The starting design was a helical minibinder of 63 residues, modelled against an N-acetyltransferase domain-containing protein from Bacillales.

Starting design: ESEILKLFKERNPRFVVRAMEVLEEFKELGPSKEEIKEVKEYIKEHYGGRADKYLNVLEAVFG

Target: MSLQIVEIHPDHKETFLNLYNLYLYELSAYTGEDIQPDGTFDVSSTHLYMERNELHPYFITYDDKLAGFILICSPPYVPSGIDYSIQELFVLKKYRGKNLASEAVSTVLNRFPGSYSVEQLKNNIAAVRFWKKYYKEQKIDFLEREDSIELEGLPGTYAMLSQTFVFSKK

This is the structural model for those sequences.
Amino acid sequence: MSLQIVEIHPDHKETFLNLYNLYLYELSAYTGEDIQPDGTFDVSSTHLYMERNELHPYFITYDDKLAGFILICSPPYVPSGIDYSIQELFVLKKYRGKNLASEAVSTVLNRFPGSYSVEQLKNNIAAVRFWKKYYKEQKIDFLEREDSIELEGLPGTYAMLSQTFVFSKK
Amino acid sequence: ESEILKLFKERNPRFVVRAMEVLEEFKELGPSKEEIKEVKEYIKEHYGGRADKYLNVLEAVFG
Repeated sequence: MSLQIVEIHPDHKETFLNLYNLYLYELSAYTGEDIQPDGTFDVSSTHLYMERNELHPYFITYDDKLAGFILICSPPYVPSGIDYSIQELFVLKKYRGKNLASEAVSTVLNRFPGSYSVEQLKNNIAAVRFWKKYYKEQKIDFLEREDSIELEGLPGTYAMLSQTFVFSKK
Repeated sequence: ESEILKLFKERNPRFVVRAMEVLEEFKELGPSKEEIKEVKEYIKEHYGGRADKYLNVLEAVFG
């Protein structure tokens, strides 16, 4: 029984966009984003992950089956002075409760040591709890900010939590 | 407000990767330096602590 992270390449594009659509569906519970008339969410910009050297997309697999993805960014997609962000992390519902998200994050941090910035919508309680538990269990010191943000086209404001930390290989 | 700023607000990029795509599309429209400045100031005013990474993307696109 093993988790692997597997680099997403251009010939995996259709598979990745299908998974990303499922991810956006789950996020819509927290953002209120409406599904498009054709029954999909807008995944159009995600092709850049397979086209830009500064975007680092991985599938998460468990016993060679697709279980989700973890998407890492580097400059210019991150705050000044930050080496990486884990921009998106998604594990399919079937594979939850198996610690796969935690293992995927640890695999990434060991592969790409440096400074990190990670964000969650505050109303996404599961994501907030995941990251706080992860930092506690891995004994990662972090600085946290909260921002109130507006996004044009969506009603109201959104509370966003972000953490910055440094990861060094032990 | 300029047409470029109106379009940026309509696209409302929620993800920094989406912002890269949107700003690259705007570059093809040939915006003036003043129009780019309007978008920059909007990001500073409305994106809060997240503004920095969006401004970094904007700088990567327009210099």

The binder sat on the target mainly through its second and fourth helices. On helix 2, V16, V17 and M20 covered a patch formed by target L48, Y49, L55 and Y77. Helix 4 lay along the target loop from P76 to S80, with binder R50 and K53 reaching target E119. All structures and binding effects described here were predicted by computation, and none was measured in a laboratory.

The first variant, R to K at position 11, left predicted affinity essentially unchanged and was not kept. The arginine, in helix 1, had no lasting contact with the target, and the lysine only grazed target E152.

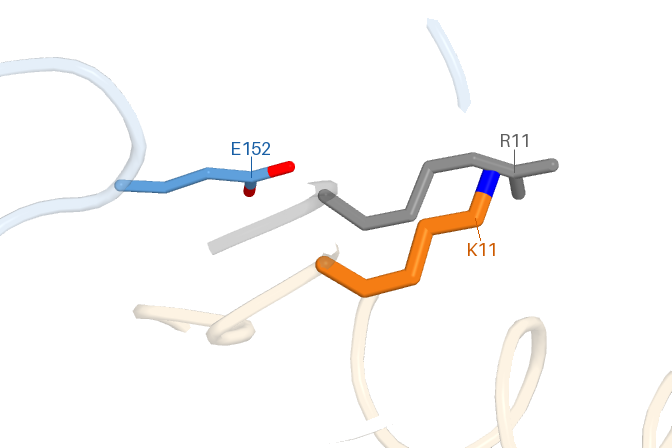
R to K at position 11 beside target E152, with the old side chain in gray, the new one in orange and the target in blue. Here and below, any dashes link polar atoms that lie close in one sampled model; the description keeps to bonds found in a majority of the models.

Replacing F with L at position 26 increased predicted affinity, and this variant became the working design. Neither residue at this helix 2 position held a contact with the target, but binder E21 gained a hydrogen bond to target H47, and binder R14 met target L154. The smaller side chain may have acted indirectly, by changing how the binder's helices settled.

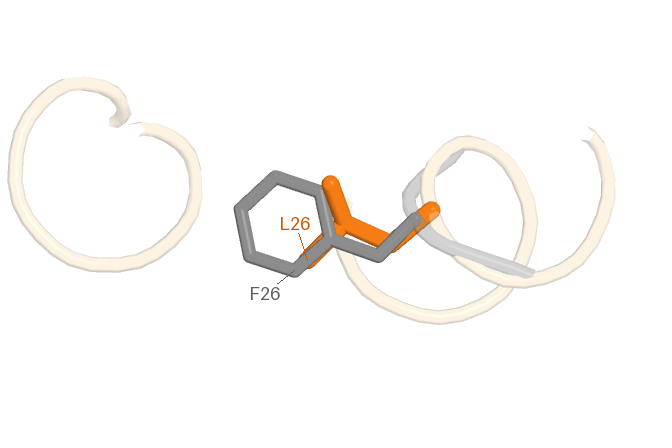
F to L at position 26, with no target residue near enough to draw.

D to H at position 52 underperformed in silico. The aspartate, in helix 4, had rested against target P79 and hydrogen-bonded to both the backbone and side chain of target S80. Histidine kept none of this, suggesting that a compact carboxylate suited the loop's hydrogen-bond donors better than a bulkier ring.

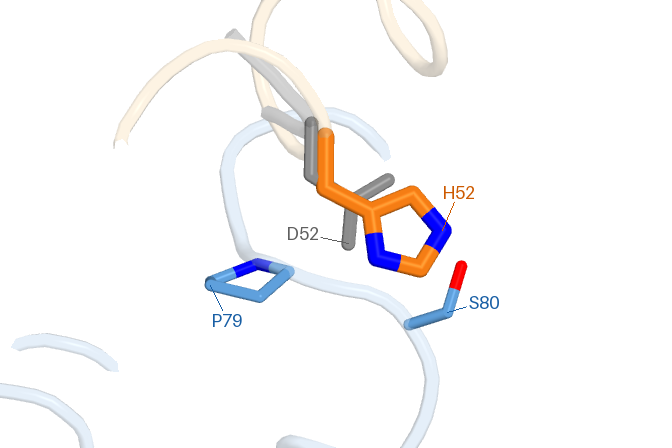
D to H at position 52, with target P79 and S80.

The variant with F to N at position 15 was predicted to bind better and became the working design. The phenylalanine, in a binder loop, had leaned on target L24, whereas asparagine only brushed target Q87, and binder V17 lost contact with target Y77. These contacts did not explain the gain, although a small amide may have suited the polar surroundings of target Q87 and E88.

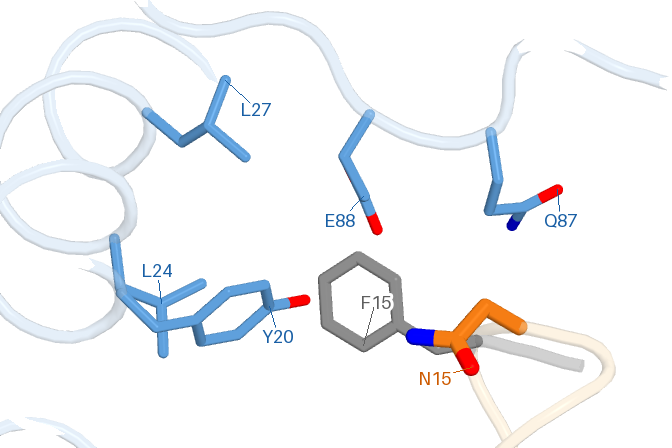
F to N at position 15, with target Y20, L24, L27, Q87 and E88.

R to K at position 11, repeated on this working design, made no appreciable difference by the score. Lysine again came just within reach of target E152, and arginine was retained.

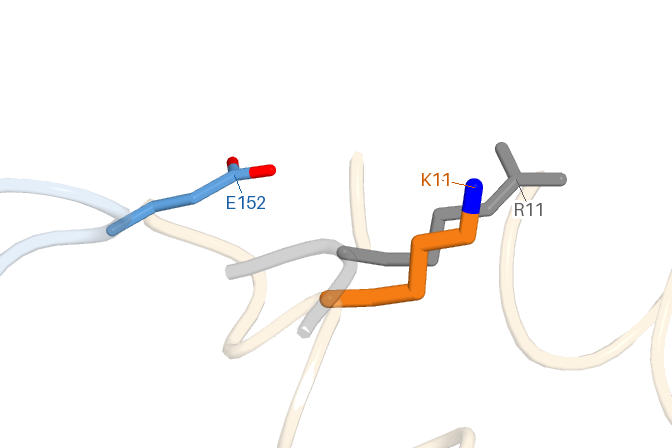
R to K at position 11, with target E152.

Combining E to R at position 21 with N to D at position 56 sharply decreased predicted affinity. Binder E21 had hydrogen-bonded to target S45 and H47, while binder N56 had touched target P76 and bonded to target S80 and the V78 backbone. With both binding helices altered, the variant could not be placed reliably on the target, and the loss could not be divided between the replacements.

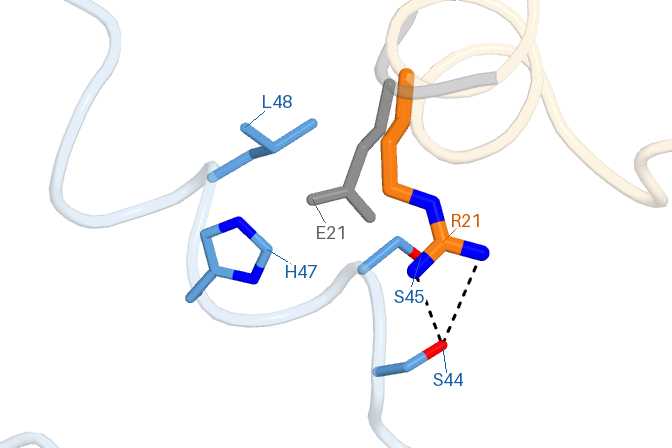
E to R at position 21, with target S44, S45, H47 and L48.

E to K at position 21 performed on a par with the working design in silico and was not adopted. Lysine stayed against target S45 without the glutamate's hydrogen bonds, while binder R50 gained a salt bridge to target E119 and contact with target D147. A positive charge was thus tolerated here, perhaps because the gains elsewhere offset the lost bonds.

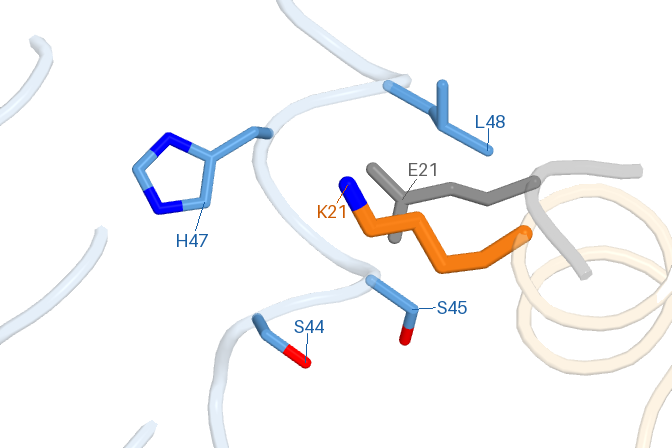
E to K at position 21, with target S44, S45, H47 and L48.

Predicted affinity held steady with R to D at position 14, which was not carried forward. This loop position traded a salt bridge to target E33 for contact with target L151 and a hydrogen bond to the target E152 backbone. Binder R11 and R18 both paired with target E152 as some contacts with target S45 disappeared, so the rearrangements may have cancelled out.

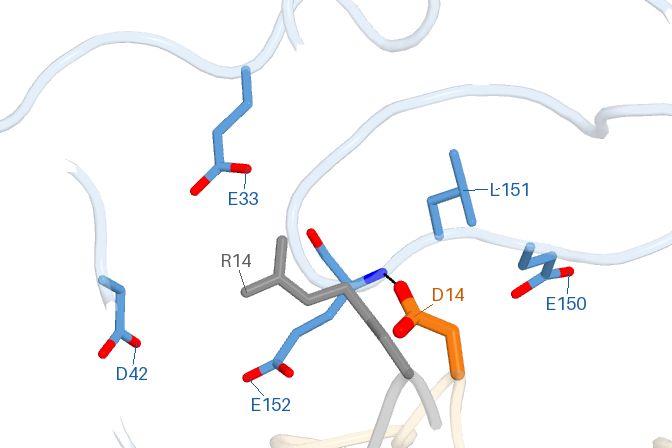
R to D at position 14, with target E33, D42, E150, L151 and E152.

R to F at position 50 together with N to M at position 56 was expected neither to help nor to hurt, and the working design stood. Where arginine had touched target I149, phenylalanine spread across target E119, D147, I149, M160 and S162. Methionine lay against target S80 but lacked the asparagine's hydrogen bonds. Broader packing at one site may have balanced lost bonding at the other, though neither replacement was tested alone.

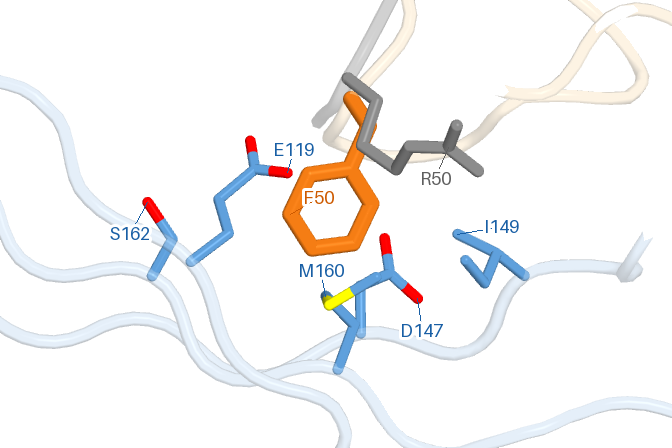
R to F at position 50, with target E119, D147, I149, M160 and S162.

A variant carrying R to A at position 14 and E to R at position 21 was inferior by the score. Alanine gave up the salt bridge to target E33 and offered no contact in return. The new arginine remained against target S45 but hydrogen-bonded to target S44 in place of S45 and H47. Either change could have contributed.

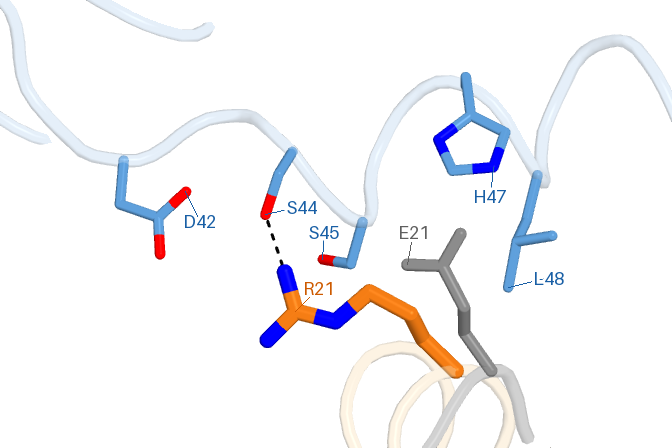
E to R at position 21, with target D42, S44, S45, H47 and L48.

With E to Q at position 24 and K to T at position 53, the binder was predicted to bind far worse. Glutamine reduced the salt bridge with target R52 to a hydrogen bond. Threonine touched target Y77 and V78 but lost the lysine's salt bridge to target E119, and binder E21 also shed its hydrogen bonds. Removing a charge pair from each binding helix was a plausible cause, with the share of each unknown.

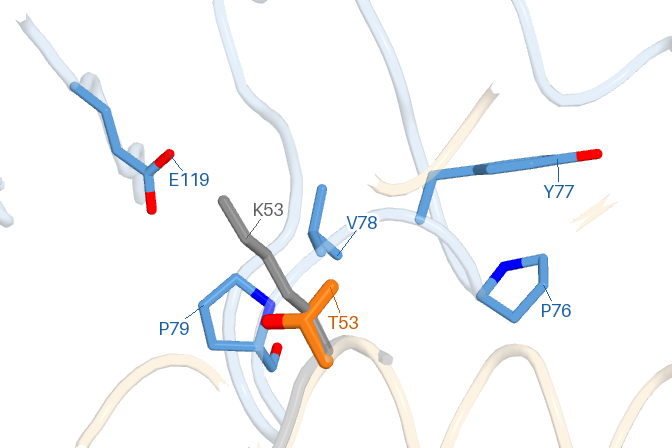
K to T at position 53, with target P76, Y77, V78, P79 and E119.

M to R at position 20 was expected to hurt binding. Methionine, on helix 2, had lain against target Y77. Arginine kept that contact, added a hydrogen bond to it and reached target L48, but brought its positive charge close to target R52. Repulsion, along with the lost bond between binder E21 and target H47, probably outweighed the additions.

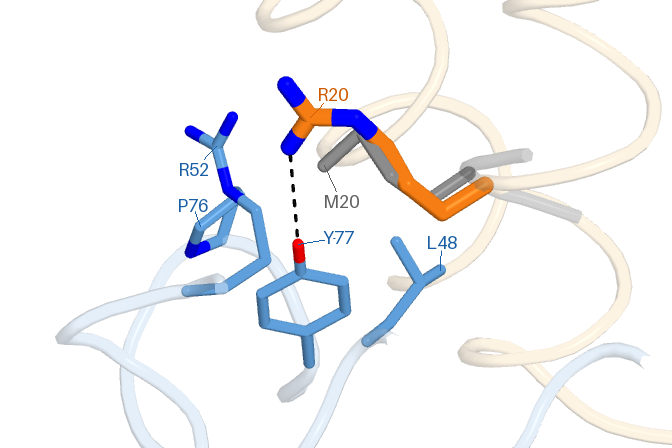
M to R at position 20, with target L48, R52, P76 and Y77.

R to K at position 11 combined with G to N at position 30 outperformed the working design in silico, and both replacements were carried forward. Lysine only skimmed target E152, and loop position 30 made no stable target contact before or after. Binder N12 and R14, however, left target E152 and E33, respectively, to form a hydrogen bond and a salt bridge with target E150. Since the lysine alone had been neutral, the gain seemed to require N30, acting indirectly either by itself or with K11.

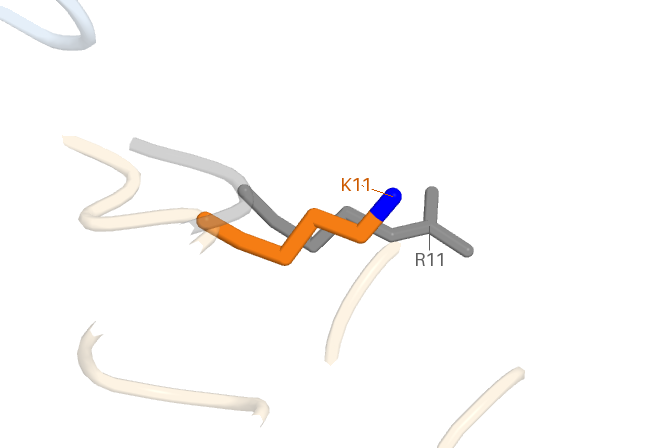
R to K at position 11, with no target residue near enough to draw.

Predicted affinity decreased steeply with N to D at position 56 alone. Aspartate kept the hydrogen bond to target S80 but lost both the bond to the target V78 backbone and the contact with target P76, and neighbouring binder D52 lost a bond to target S80. Unlike asparagine, aspartate cannot donate a hydrogen bond to a backbone carbonyl. Because methionine had also lacked that bond in a neutral paired variant, the added negative charge near binder D52 probably mattered as well.

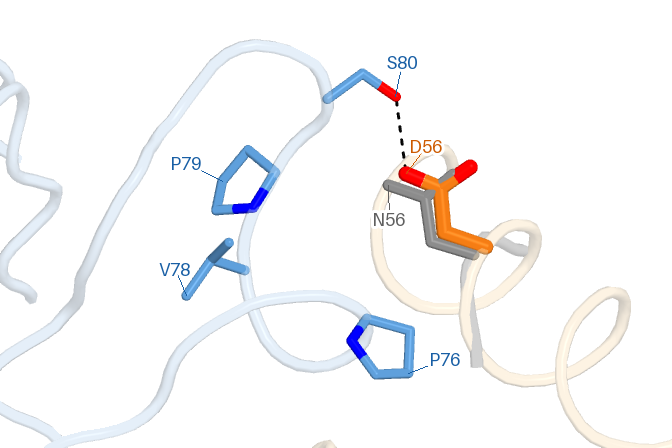
N to D at position 56, with target P76, V78, P79 and S80.

N to L at position 12 with N to E at position 56 underperformed in silico. Leucine exchanged a hydrogen bond to target E150 for contact with target E152, and binder R14 swung from target E150 back to E33. Glutamate merely rested on target S80. The result fitted a penalty for acidic residues at position 56, but the leucine could also have been responsible.

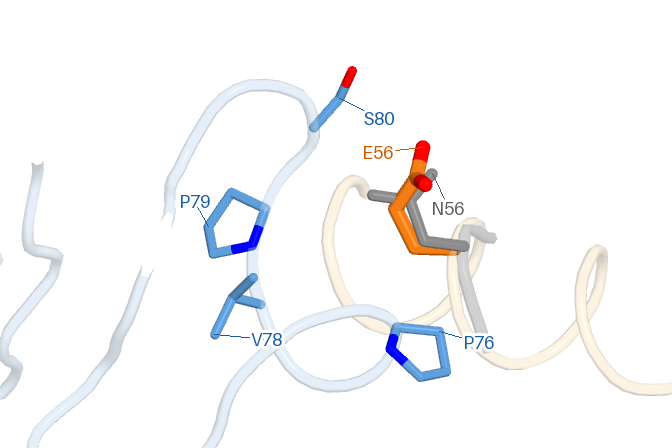
N to E at position 56, with target P76, V78, P79 and S80.

The variant with R to L at position 18 was inferior by the score. Leucine preserved this helix 2 position's contact with target S45 but could not replace the salt bridge to target E152. Hydrogen bonds from binder N12 to target E150 and from binder E21 to target S45 also vanished, suggesting that the long, charged arginine helped to hold both target loops.

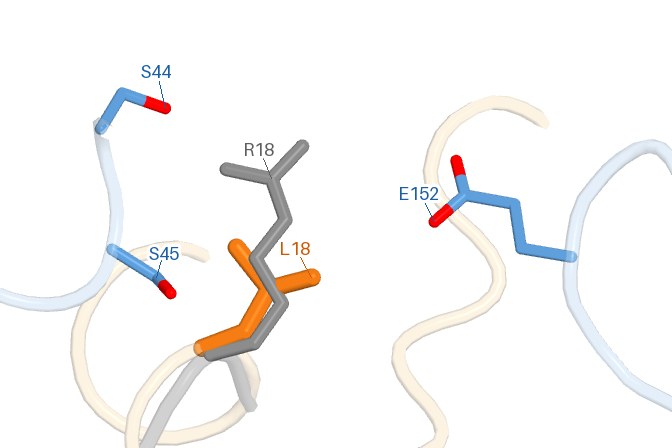
R to L at position 18, with target S44, S45 and E152.

R to E at position 14 decreased predicted affinity. Glutamate still touched target L151 and bonded to the target E152 backbone, but the salt bridge to target E150 was gone, as were the bonds from binder N12 and N15 to target E150 and E88. Aspartate had been tolerated when binder R14 paired with target E33, so the cost may have reflected the newer network around target E150, or the greater length of glutamate.

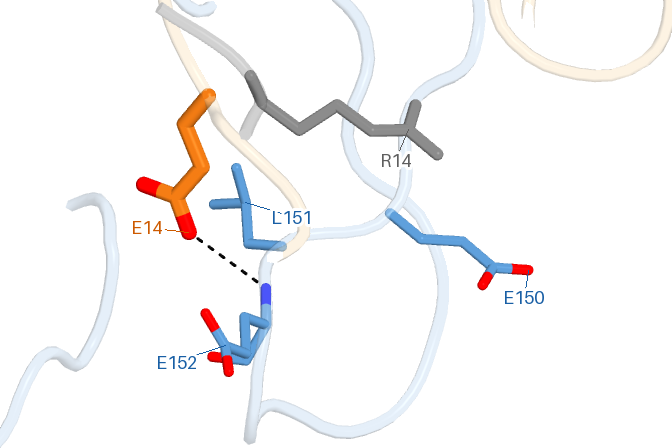
R to E at position 14, with target E150, L151 and E152.

With E to D at position 21, the binder was predicted to bind about equally well, and glutamate was retained. The shorter acid kept the hydrogen bond to target S45 and touched target L48, but no longer bonded to target H47. As with lysine, that bond appeared dispensable.

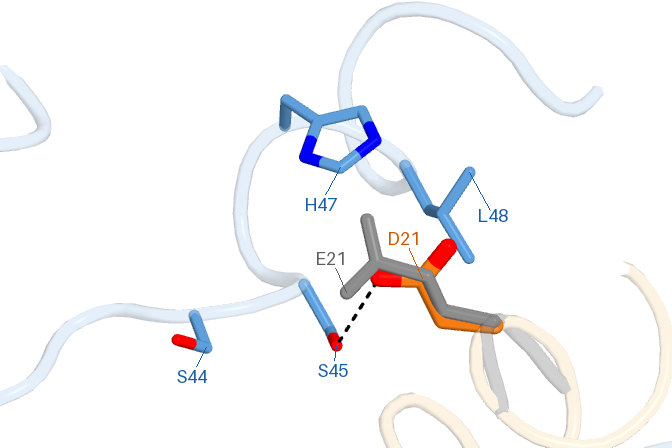
E to D at position 21, with target S44, S45, H47 and L48.

G to R at position 49 was level with the working design by the score and was not kept. The loop glycine had bonded through its backbone to target D147. Arginine formed a salt bridge with that residue and a hydrogen bond to the target E146 backbone, but it also approached the like-charged target R145, and binder R50 lost contact with target M160. These effects may have offset one another.

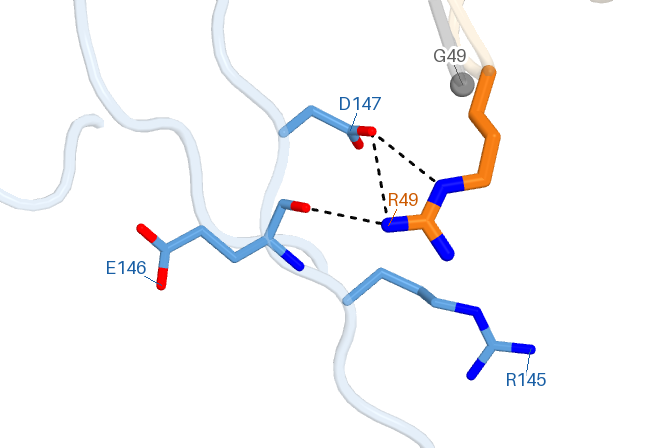
G to R at position 49, with target R145, E146 and D147.

The best design overall carried R to K at position 11, F to N at position 15, F to L at position 26 and G to N at position 30. It was predicted to bind far better than the starting design, and its interface was modelled with confidence.

Final design: ESEILKLFKEKNPRNVVRAMEVLEELKELNPSKEEIKEVKEYIKEHYGGRADKYLNVLEAVFG

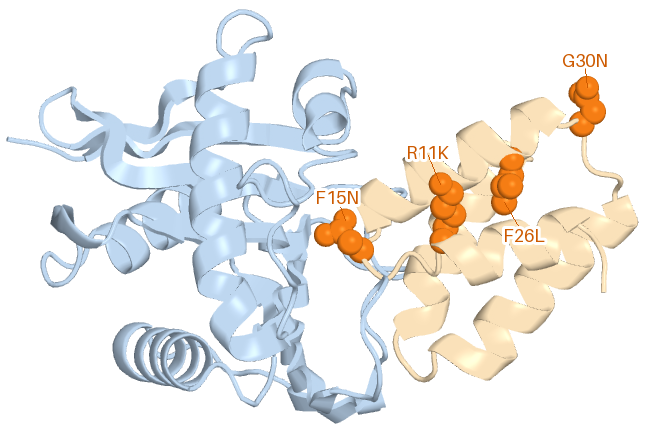
The whole final complex, with the target in pale blue, the binder in pale orange and the side chains that differ from the start as orange spheres.

Taken together, the predictions favored a binder with a nonpolar patch bordered by well-matched polar groups. V16, V17 and M20 covered the surface around target L48 and Y77, with V57 and A60 against target Y77 and P76, although only position 20 among these was varied. Along the target loop ending at S80, the favored residues were a compact hydrogen-bond acceptor at binder position 52 and a neutral amide at 56. The best design paired binder R14 and R18 with target E150 and E152, binder R50 and K53 with target E119, and binder E24 with target R52. Positions 21 and 49 were more permissive, as was position 50 in a paired variant.

The predictions disfavored an acid at binder position 56, histidine at 52, arginine at 20 beside target R52, leucine at 18, glutamate at 14, and the joint loss of charge at 24 and 53. They favored keeping the central contacts intact, with a small polar residue at position 15, which finally bonded to target E88, and with L26 and the K11 and N30 pair outside the main interface.